Q: What is the target?

A: It is a Bacteroidota protein containing a UDP-3-O-[3-hydroxymyristoyl] glucosamine N-acyltransferase non-repeat region domain, and the sequence may cover just one domain. The binder is a 125-residue nanobody.

Q: Here is the target: MQLAQPISVKQAAEILNCTYKGDGEILINGINEIHKVTTGDLTFVDVPKYYVKALNSAATVILINQETDFPEGKALIISQEPFTDFNKLVNHFRSEEKPAKYSHWNKFRFGGWDKG

And here is the starting nanobody: EVQLQASGGGFVQPGGSLRLSCAASGYTLSSYTIGWFRQAPGKEREFVSAIPRGDGSATYYADSVKGRFTISRDNSKNTVYLQMNSLRAEDTATYYCAPVVIVNDRVLYDPDGYWGQGTQVTVSS

Folding the sequences together gives this model.
Amino acid sequence: MQLAQPISVKQAAEILNCTYKGDGEILINGINEIHKVTTGDLTFVDVPKYYVKALNSAATVILINQETDFPEGKALIISQEPFTDFNKLVNHFRSEEKPAKYSHWNKFRFGGWDKG
Amino acid sequence: EVQLQASGGGFVQPGGSLRLSCAASGYTLSSYTIGWFRQAPGKEREFVSAIPRGDGSATYYADSVKGRFTISRDNSKNTVYLQMNSLRAEDTATYYCAPVVIVNDRVLYDPDGYWGQGTQVTVSS
Repeated sequence: MQLAQPISVKQAAEILNCTYKGDGEILINGINEIHKVTTGDLTFVDVPKYYVKALNSAATVILINQETDFPEGKALIISQEPFTDFNKLVNHFRSEEKPAKYSHWNKFRFGGWDKG
Repeated sequence: EVQLQASGGGFVQPGGSLRLSCAASGYTLSSYTIGWFRQAPGKEREFVSAIPRGDGSATYYADSVKGRFTISRDNSKNTVYLQMNSLRAEDTATYYCAPVVIVNDRVLYDPDGYWGQGTQVTVSS
């Protein structure tokens, strides 16, 4: 999901009522699950087994359920329920778009979806 | 995906020394925490050492190598090193480097990640 306007890590954390680590002025250009991420994307992880894959992925911002170290130039948003909060962000920005008659979804493990 | 290549292995007598290098093209290694791992034939891959991102303070070592191995980084050369001293036969293995993550002073790694070909270290009389 590409955002119509980038938001900062600080702004995303405020929407979720979460704390963040790293530079709060880093911009988020998209919201995607780990298999689809590119630079500027936010993704999530909630299982320590996948922390390395998420933190070292192309994603710039990681929504995560405990504080970790992380690569330089990235940021964390700390959430007790990263999957739930990921969907809150997706729905927040989906609700700011004029809805199409049908939405369609490209589903990977964590769901991508498209607005027509 | 960060893909790292280990090099510098070889044959050495017990008590000898080798220095391994870990490099990547197209990536700034100082942005990543890097770990060294090794795998002997018929054994599982095991953790050896890790160095945090940035200037490399607060390094980590497996108990079996403490006092003999030193991990370091030279950010000007975009390279992480593993200096191996007082080598023993049980250090014989293929050595790999990979990006890792530190959580509560523990080193986490992705067993299904990119490990590359590694570099062989053989310690034998």

Numbering each chain sequentially, where do they meet?

A: The target's site includes Tyr51, Val52, Leu55 and Asn56 on a helical stretch, plus the loop residues Pro48, Lys49 and Gln66 through Pro71. The nanobody reaches it with all three CDR loops, chiefly CDR3. All structures and binding effects here are computed, with nothing measured.

Q: The first mutant combines N104K and L108V in CDR3. The binder's Asn104 grazes target Gln66, and its Leu108 rests on target Tyr51. How would you characterise the effect on binding?

A: Very favourable: predicted binding improves greatly, and this becomes the running best. Lys104 skims target Glu67, while Val108 sits against target Pro48. Salt bridges form from binder Arg53 to target Asp69 and from binder Asp112 to target Lys49, and binder Val101 reaches target Tyr51. Some contacts with target Phe70, Pro71 and Glu72 are lost. The shorter valine may let the interface resettle, but neither mutation can be credited alone.

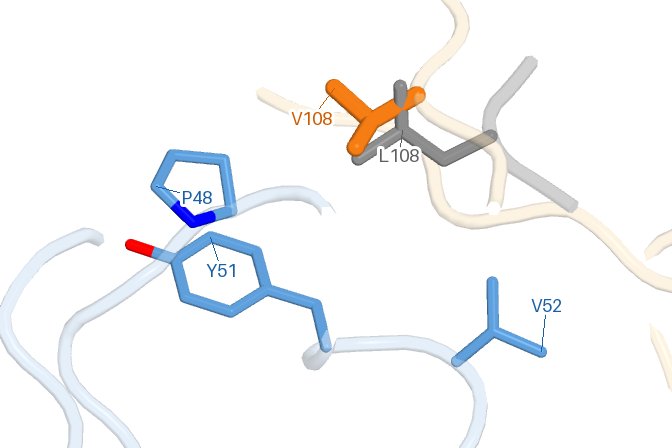
L108V is shown with the old side chain in gray, the new one in orange, and target Pro48, Tyr51 and Val52 in blue. Dashes in these pictures mark polar contacts in a single prediction; only those that persist from model to model count as bonds in the text.

Q: The binder's Ser31, in CDR1, only brushes target Asn56 and Pro71. Is S31I harmful or helpful to the complex?

A: Helpful, the model predicts, so S31I joins N104K and L108V in the running best. Ile31 brushes the same residues just as lightly, so the contacts do not explain the gain.

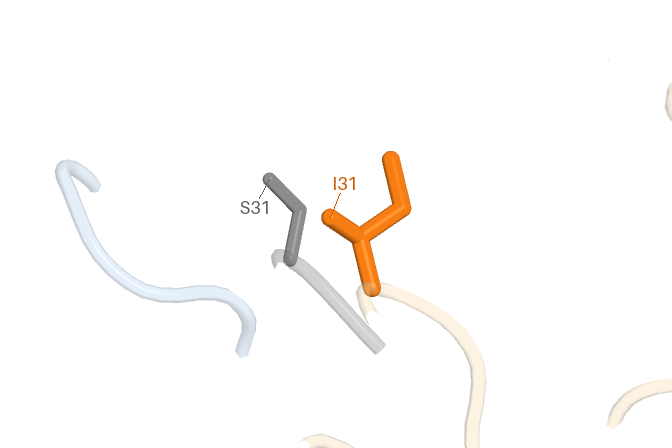
S31I is shown with no target residue near enough to draw.

Q: In the binder, CDR1's Tyr32 lies against target Asn56, and CDR3's Asp112 pairs with target Lys49. What verdict would you give Y32W with D112I?

A: Unfavourable: predicted binding drops sharply, and neither is kept. Trp32 still meets target Asn56, but Ile112 has no stable partner. Binder Pro99 also leaves target Val52, while binder Arg53 gains a hydrogen bond to the backbone of target Phe70. The lost salt bridge is a plausible cause, though the larger ring may contribute.

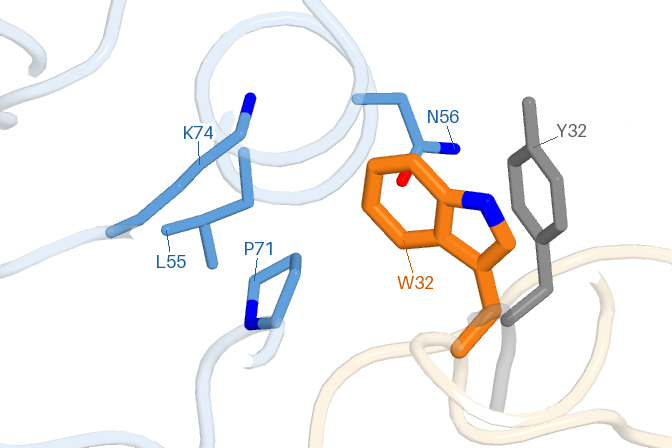
Y32W is shown with target Leu55, Asn56, Pro71 and Lys74.

Q: The binder's Ile102, in CDR3, leans on target Asp69 and hydrogen-bonds to it through its backbone. Is I102M likely to hurt the interaction?

A: No, the predicted interaction stays about the same, and the running best keeps isoleucine. Met102 preserves those contacts, and binder Val108 picks up target Tyr51. Backbone hydrogen bonds are available to either residue, which probably explains the tolerance.

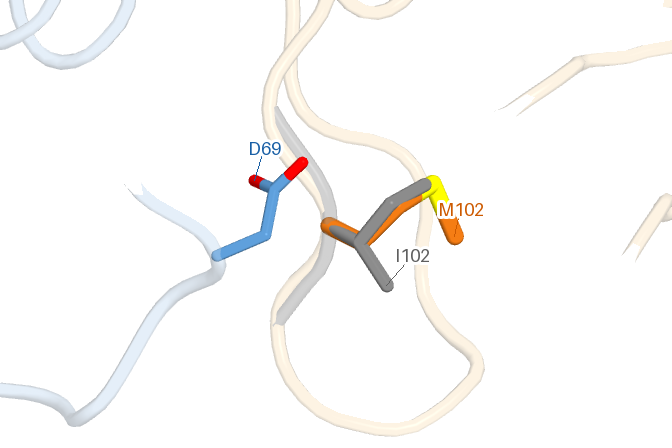
I102M is shown beside target Asp69.

Q: The binder's Val100, also in CDR3, hardly reaches target Val52. With V100I, is binding tightened or loosened?

A: Loosened, by the look of the prediction, so valine stays. Ile100 makes the same faint contact, and binder Val108 gains target Tyr51. These contacts offer no clear reason, though extra bulk might disturb the loop's shape.

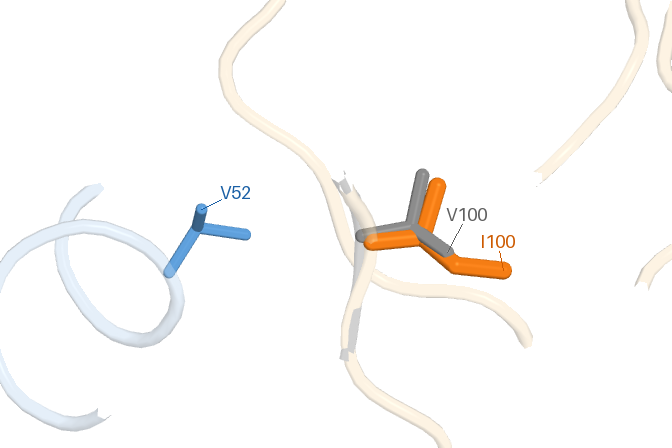
V100I is shown beside target Val52.

Q: What is the effect of V100L with D112N, replacing that same valine and the aspartate paired with target Lys49?

A: Unfavourable: modelled binding suffers badly, and the running best stands. Leu100 only grazes target Val52, and Asn112 holds no lasting contact. Asparagine has roughly aspartate's shape without its charge, so the missing salt bridge is a likely cost, although enlarging binder position 100 may hurt too.

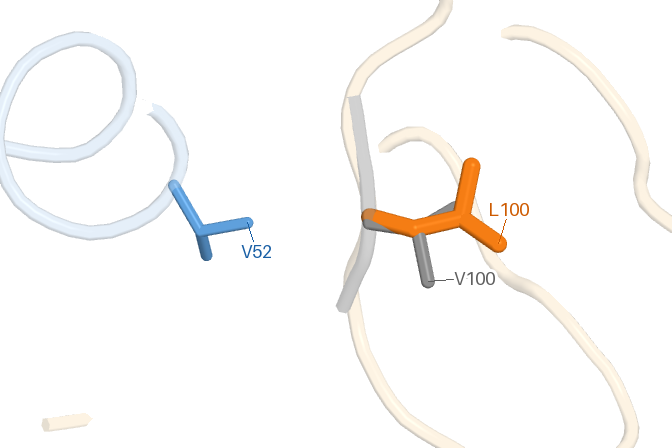
V100L is shown next to target Val52.

Q: The binder's Arg53, in CDR2, hydrogen-bonds to target Asn56, forms a salt bridge with Asp69 and lies along Phe70 and Pro71. Is R53F helpful or harmful when combined with I102M, at the position whose backbone holds target Asp69?

A: Very harmful in the prediction, so both are dropped. Phe53 rests against target Asp69, Phe70 and Pro71 but loses the polar bonds. Met102 keeps its contacts, and binder Val108 gains target Tyr51. Since I102M alone is neutral, R53F is the likely cause, putting a nonpolar ring beside a carboxylate.

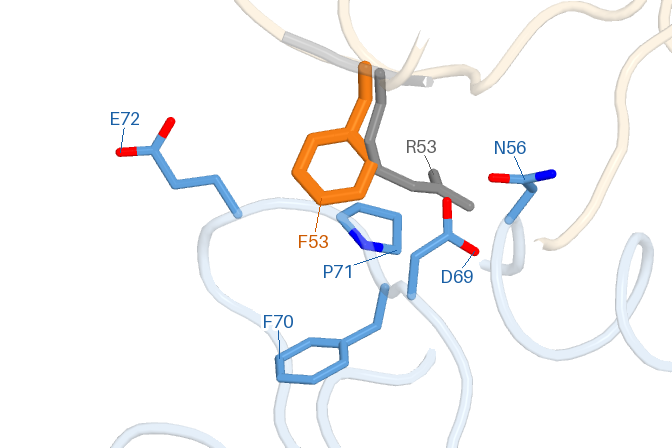
R53F is shown with target Asn56, Asp69, Phe70, Pro71 and Glu72.

Q: The binder's Val103, in CDR3, nestles against target Tyr51 and Gln66. What is the verdict on V103E?

A: Unfavourable: expected binding goes far down, and valine is retained. The mutant cannot be placed reliably on the target, so its contacts are unknown. A charged group is probably costly where a small hydrophobic one meets an aromatic ring.

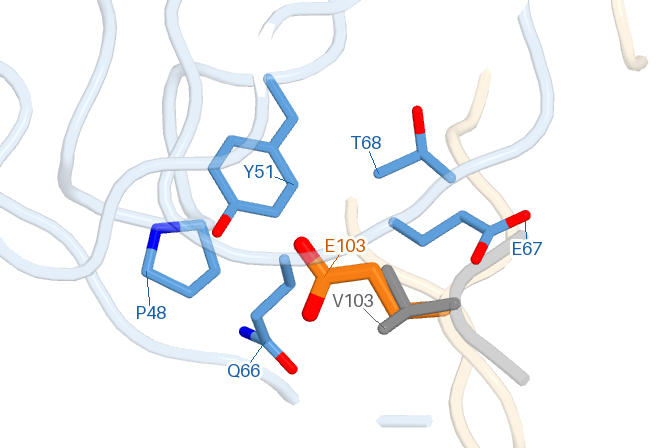
V103E is laid onto the earlier design's pose, with target Pro48, Tyr51, Gln66, Glu67 and Thr68.

Q: The binder's Thr33, in CDR1, hydrogen-bonds to target Asp69. Would T33D hurt the interaction?

A: Yes, it is predicted to hurt severely, and it is discarded. No dependable binding arrangement emerges. Aspartate replaces a hydrogen-bond donor with a negative charge, which would probably repel target Asp69.

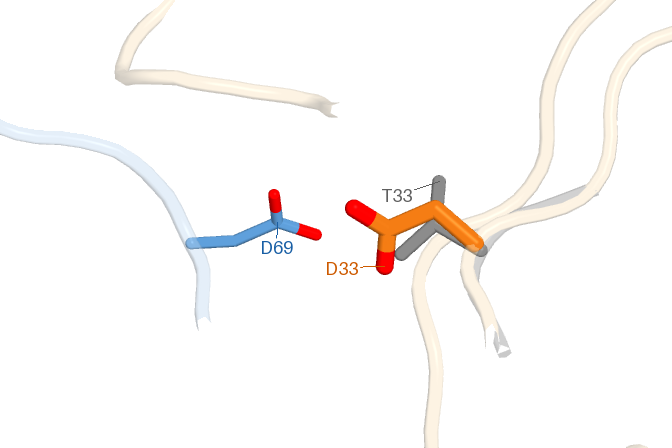
T33D is laid onto the earlier design's pose, beside target Asp69.

Q: The binder's Val108 sits against target Pro48. Does V108M tighten or loosen binding?

A: It loosens predicted binding greatly, so Val108 remains. The model is unsure how this mutant docks. A long, flexible methionine may fit poorly where branched side chains are accommodated, including the starting leucine.

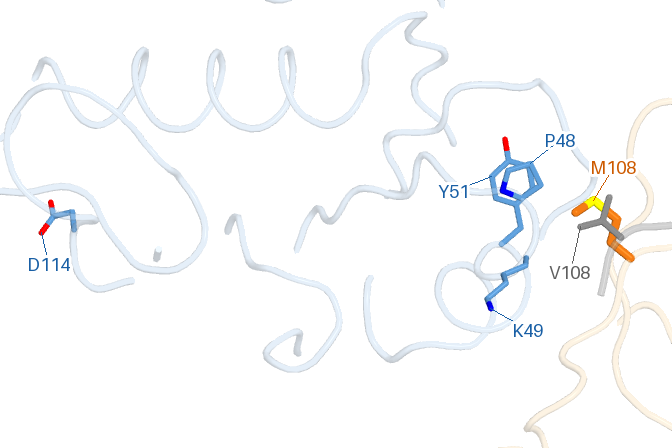
V108M is shown with target Pro48, Lys49, Tyr51 and Asp114.

Q: How would you characterise Y32N, which removes the binder's ring lying against target Asn56?

A: Unfavourable: computed binding suffers, and tyrosine stays. Asn32 scarcely reaches target Asn56, suggesting that a short amide cannot replace the ring's broad surface.

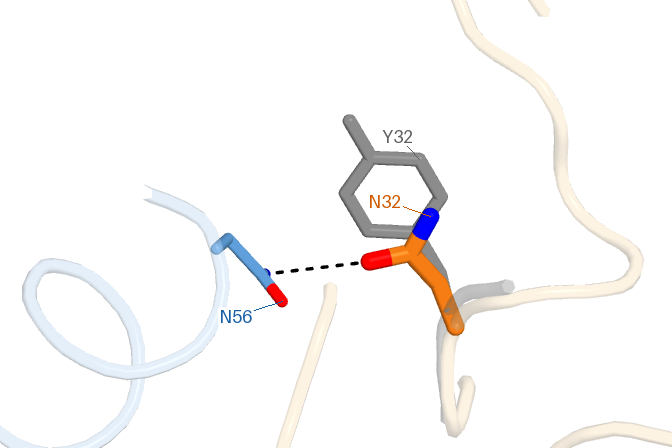
Y32N is shown beside target Asn56.

Q: Binder Thr33 hydrogen-bonds to target Asp69, while CDR3's Tyr109 skims target Lys49 and Val52. Is T33P with Y109M harmful or helpful?

A: Very harmful, as modelled, and neither is carried forward. Pro33 merely brushes target Asp69, and Met109 stays as peripheral as the tyrosine. The binder's Ile102 loses its packing against target Asp69, its Asp110 takes over from Pro99 at target Val52, and its Pro111 meets target Lys49. Proline's inability to donate a hydrogen bond could explain the loss, but Y109M may share responsibility.

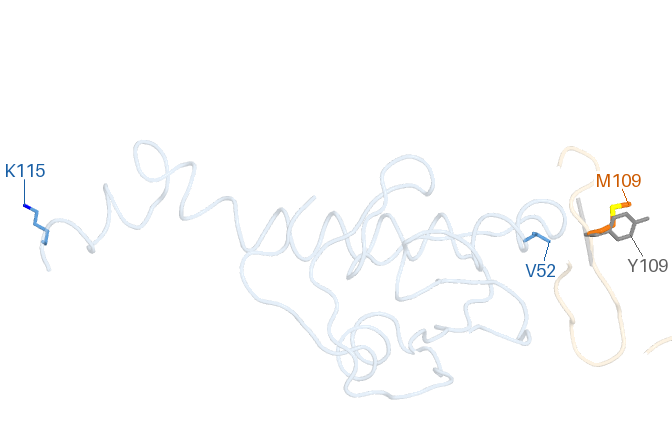
Y109M is shown with target Val52 and Lys115.

Q: What verdict goes to R53T with Y109E, changing that same peripheral tyrosine and the arginine spanning target Asn56, Asp69, Phe70 and Pro71?

A: Unfavourable: predicted binding goes down, leaving the running best unchanged. Thr53 only grazes target Asp69 and Phe70, and Glu109 skims target Lys49 and Val52. Binder Asp110 gains target Val52, but binder Asp112 loses target Lys49. The missing salt bridges probably matter, though the contacts do not explain why this costs less than the mutant carrying R53F.

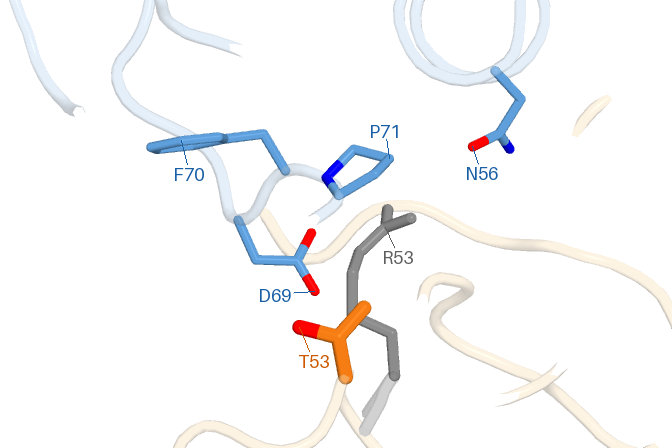
R53T is shown with target Asn56, Asp69, Phe70 and Pro71.

Q: Is Y32F likely to hurt, by taking the hydroxyl off the binder's ring at target Asn56?

A: No, predicted binding is about the same, and the running best keeps tyrosine. Phe32 still lies against target Asn56, which suggests that the ring matters more than its hydroxyl.

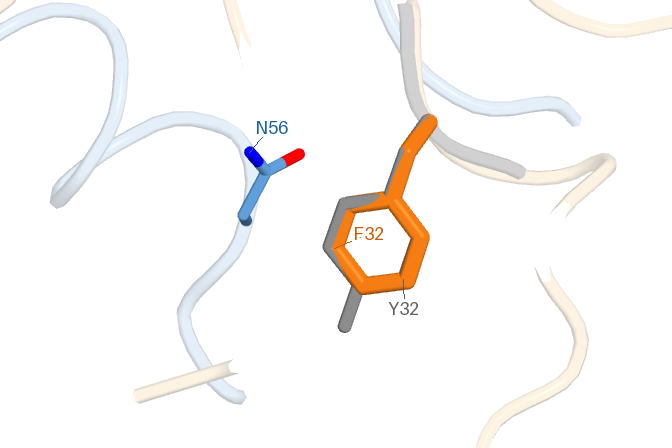
Y32F is shown next to target Asn56.

Q: R53N with V103L changes the binder's arginine paired with target Asp69 and its valine against target Tyr51 and Gln66. Is binding tightened or loosened?

A: Much loosened, according to the prediction, so neither is adopted. Asn53 only hydrogen-bonds to the backbone of target Phe70. Leu103 keeps the valine's partners and adds target Thr68, yet the binder's Val108 and Asp112 lose target Pro48 and Lys49, respectively. Losing the arginine probably hurts, and leucine may displace CDR3, but the effects cannot be separated.

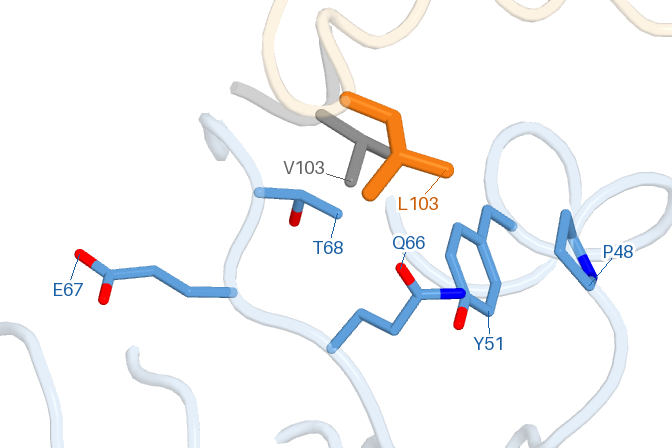
V103L is shown with target Pro48, Tyr51, Gln66, Glu67 and Thr68.

Q: Which design is best overall?

A: The one carrying S31I, N104K and L108V. It is predicted to bind far better than the start, with a confidently modelled interface.

Its sequence is: EVQLQASGGGFVQPGGSLRLSCAASGYTLSIYTIGWFRQAPGKEREFVSAIPRGDGSATYYADSVKGRFTISRDNSKNTVYLQMNSLRAEDTATYYCAPVVIVKDRVVYDPDGYWGQGTQVTVSS

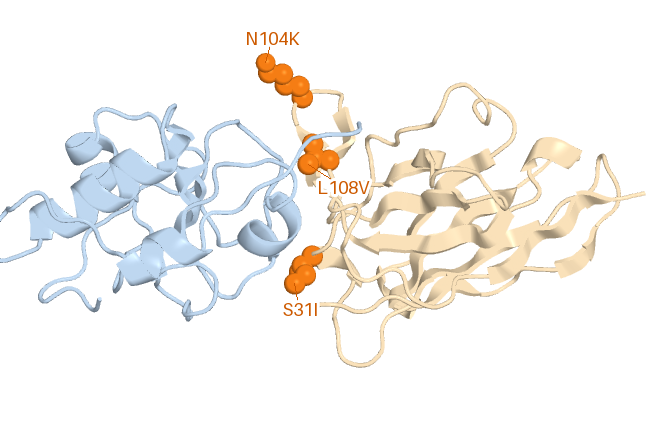
The final complex is shown with the target in pale blue, the binder in pale orange, and side chains that differ from the start as orange spheres.

Q: What does this target want from a binder?

A: The predictions favour surrounding target Asp69 with the binder's positive Arg53, hydrogen-bonding Thr33 and the backbone at position 102, where isoleucine or methionine serves. They also favour a negative Asp112 facing target Lys49. The binder's compact Pro99, Val101, Val103 and Val108 cover the patch around target Pro48, Tyr51, Val52 and Leu55, while its Arg106 hydrogen-bonds to target Gln66. In CDR1, tyrosine or phenylalanine suits position 32, and isoleucine does better than serine at 31.

On the binder, the predictions argue against acidic residues at 33 or 103, a larger side chain at 100, methionine at 108 and losing the ring at 32. Every mutant replacing Arg53 or Asp112 is also predicted to bind worse, although each carries a second mutation.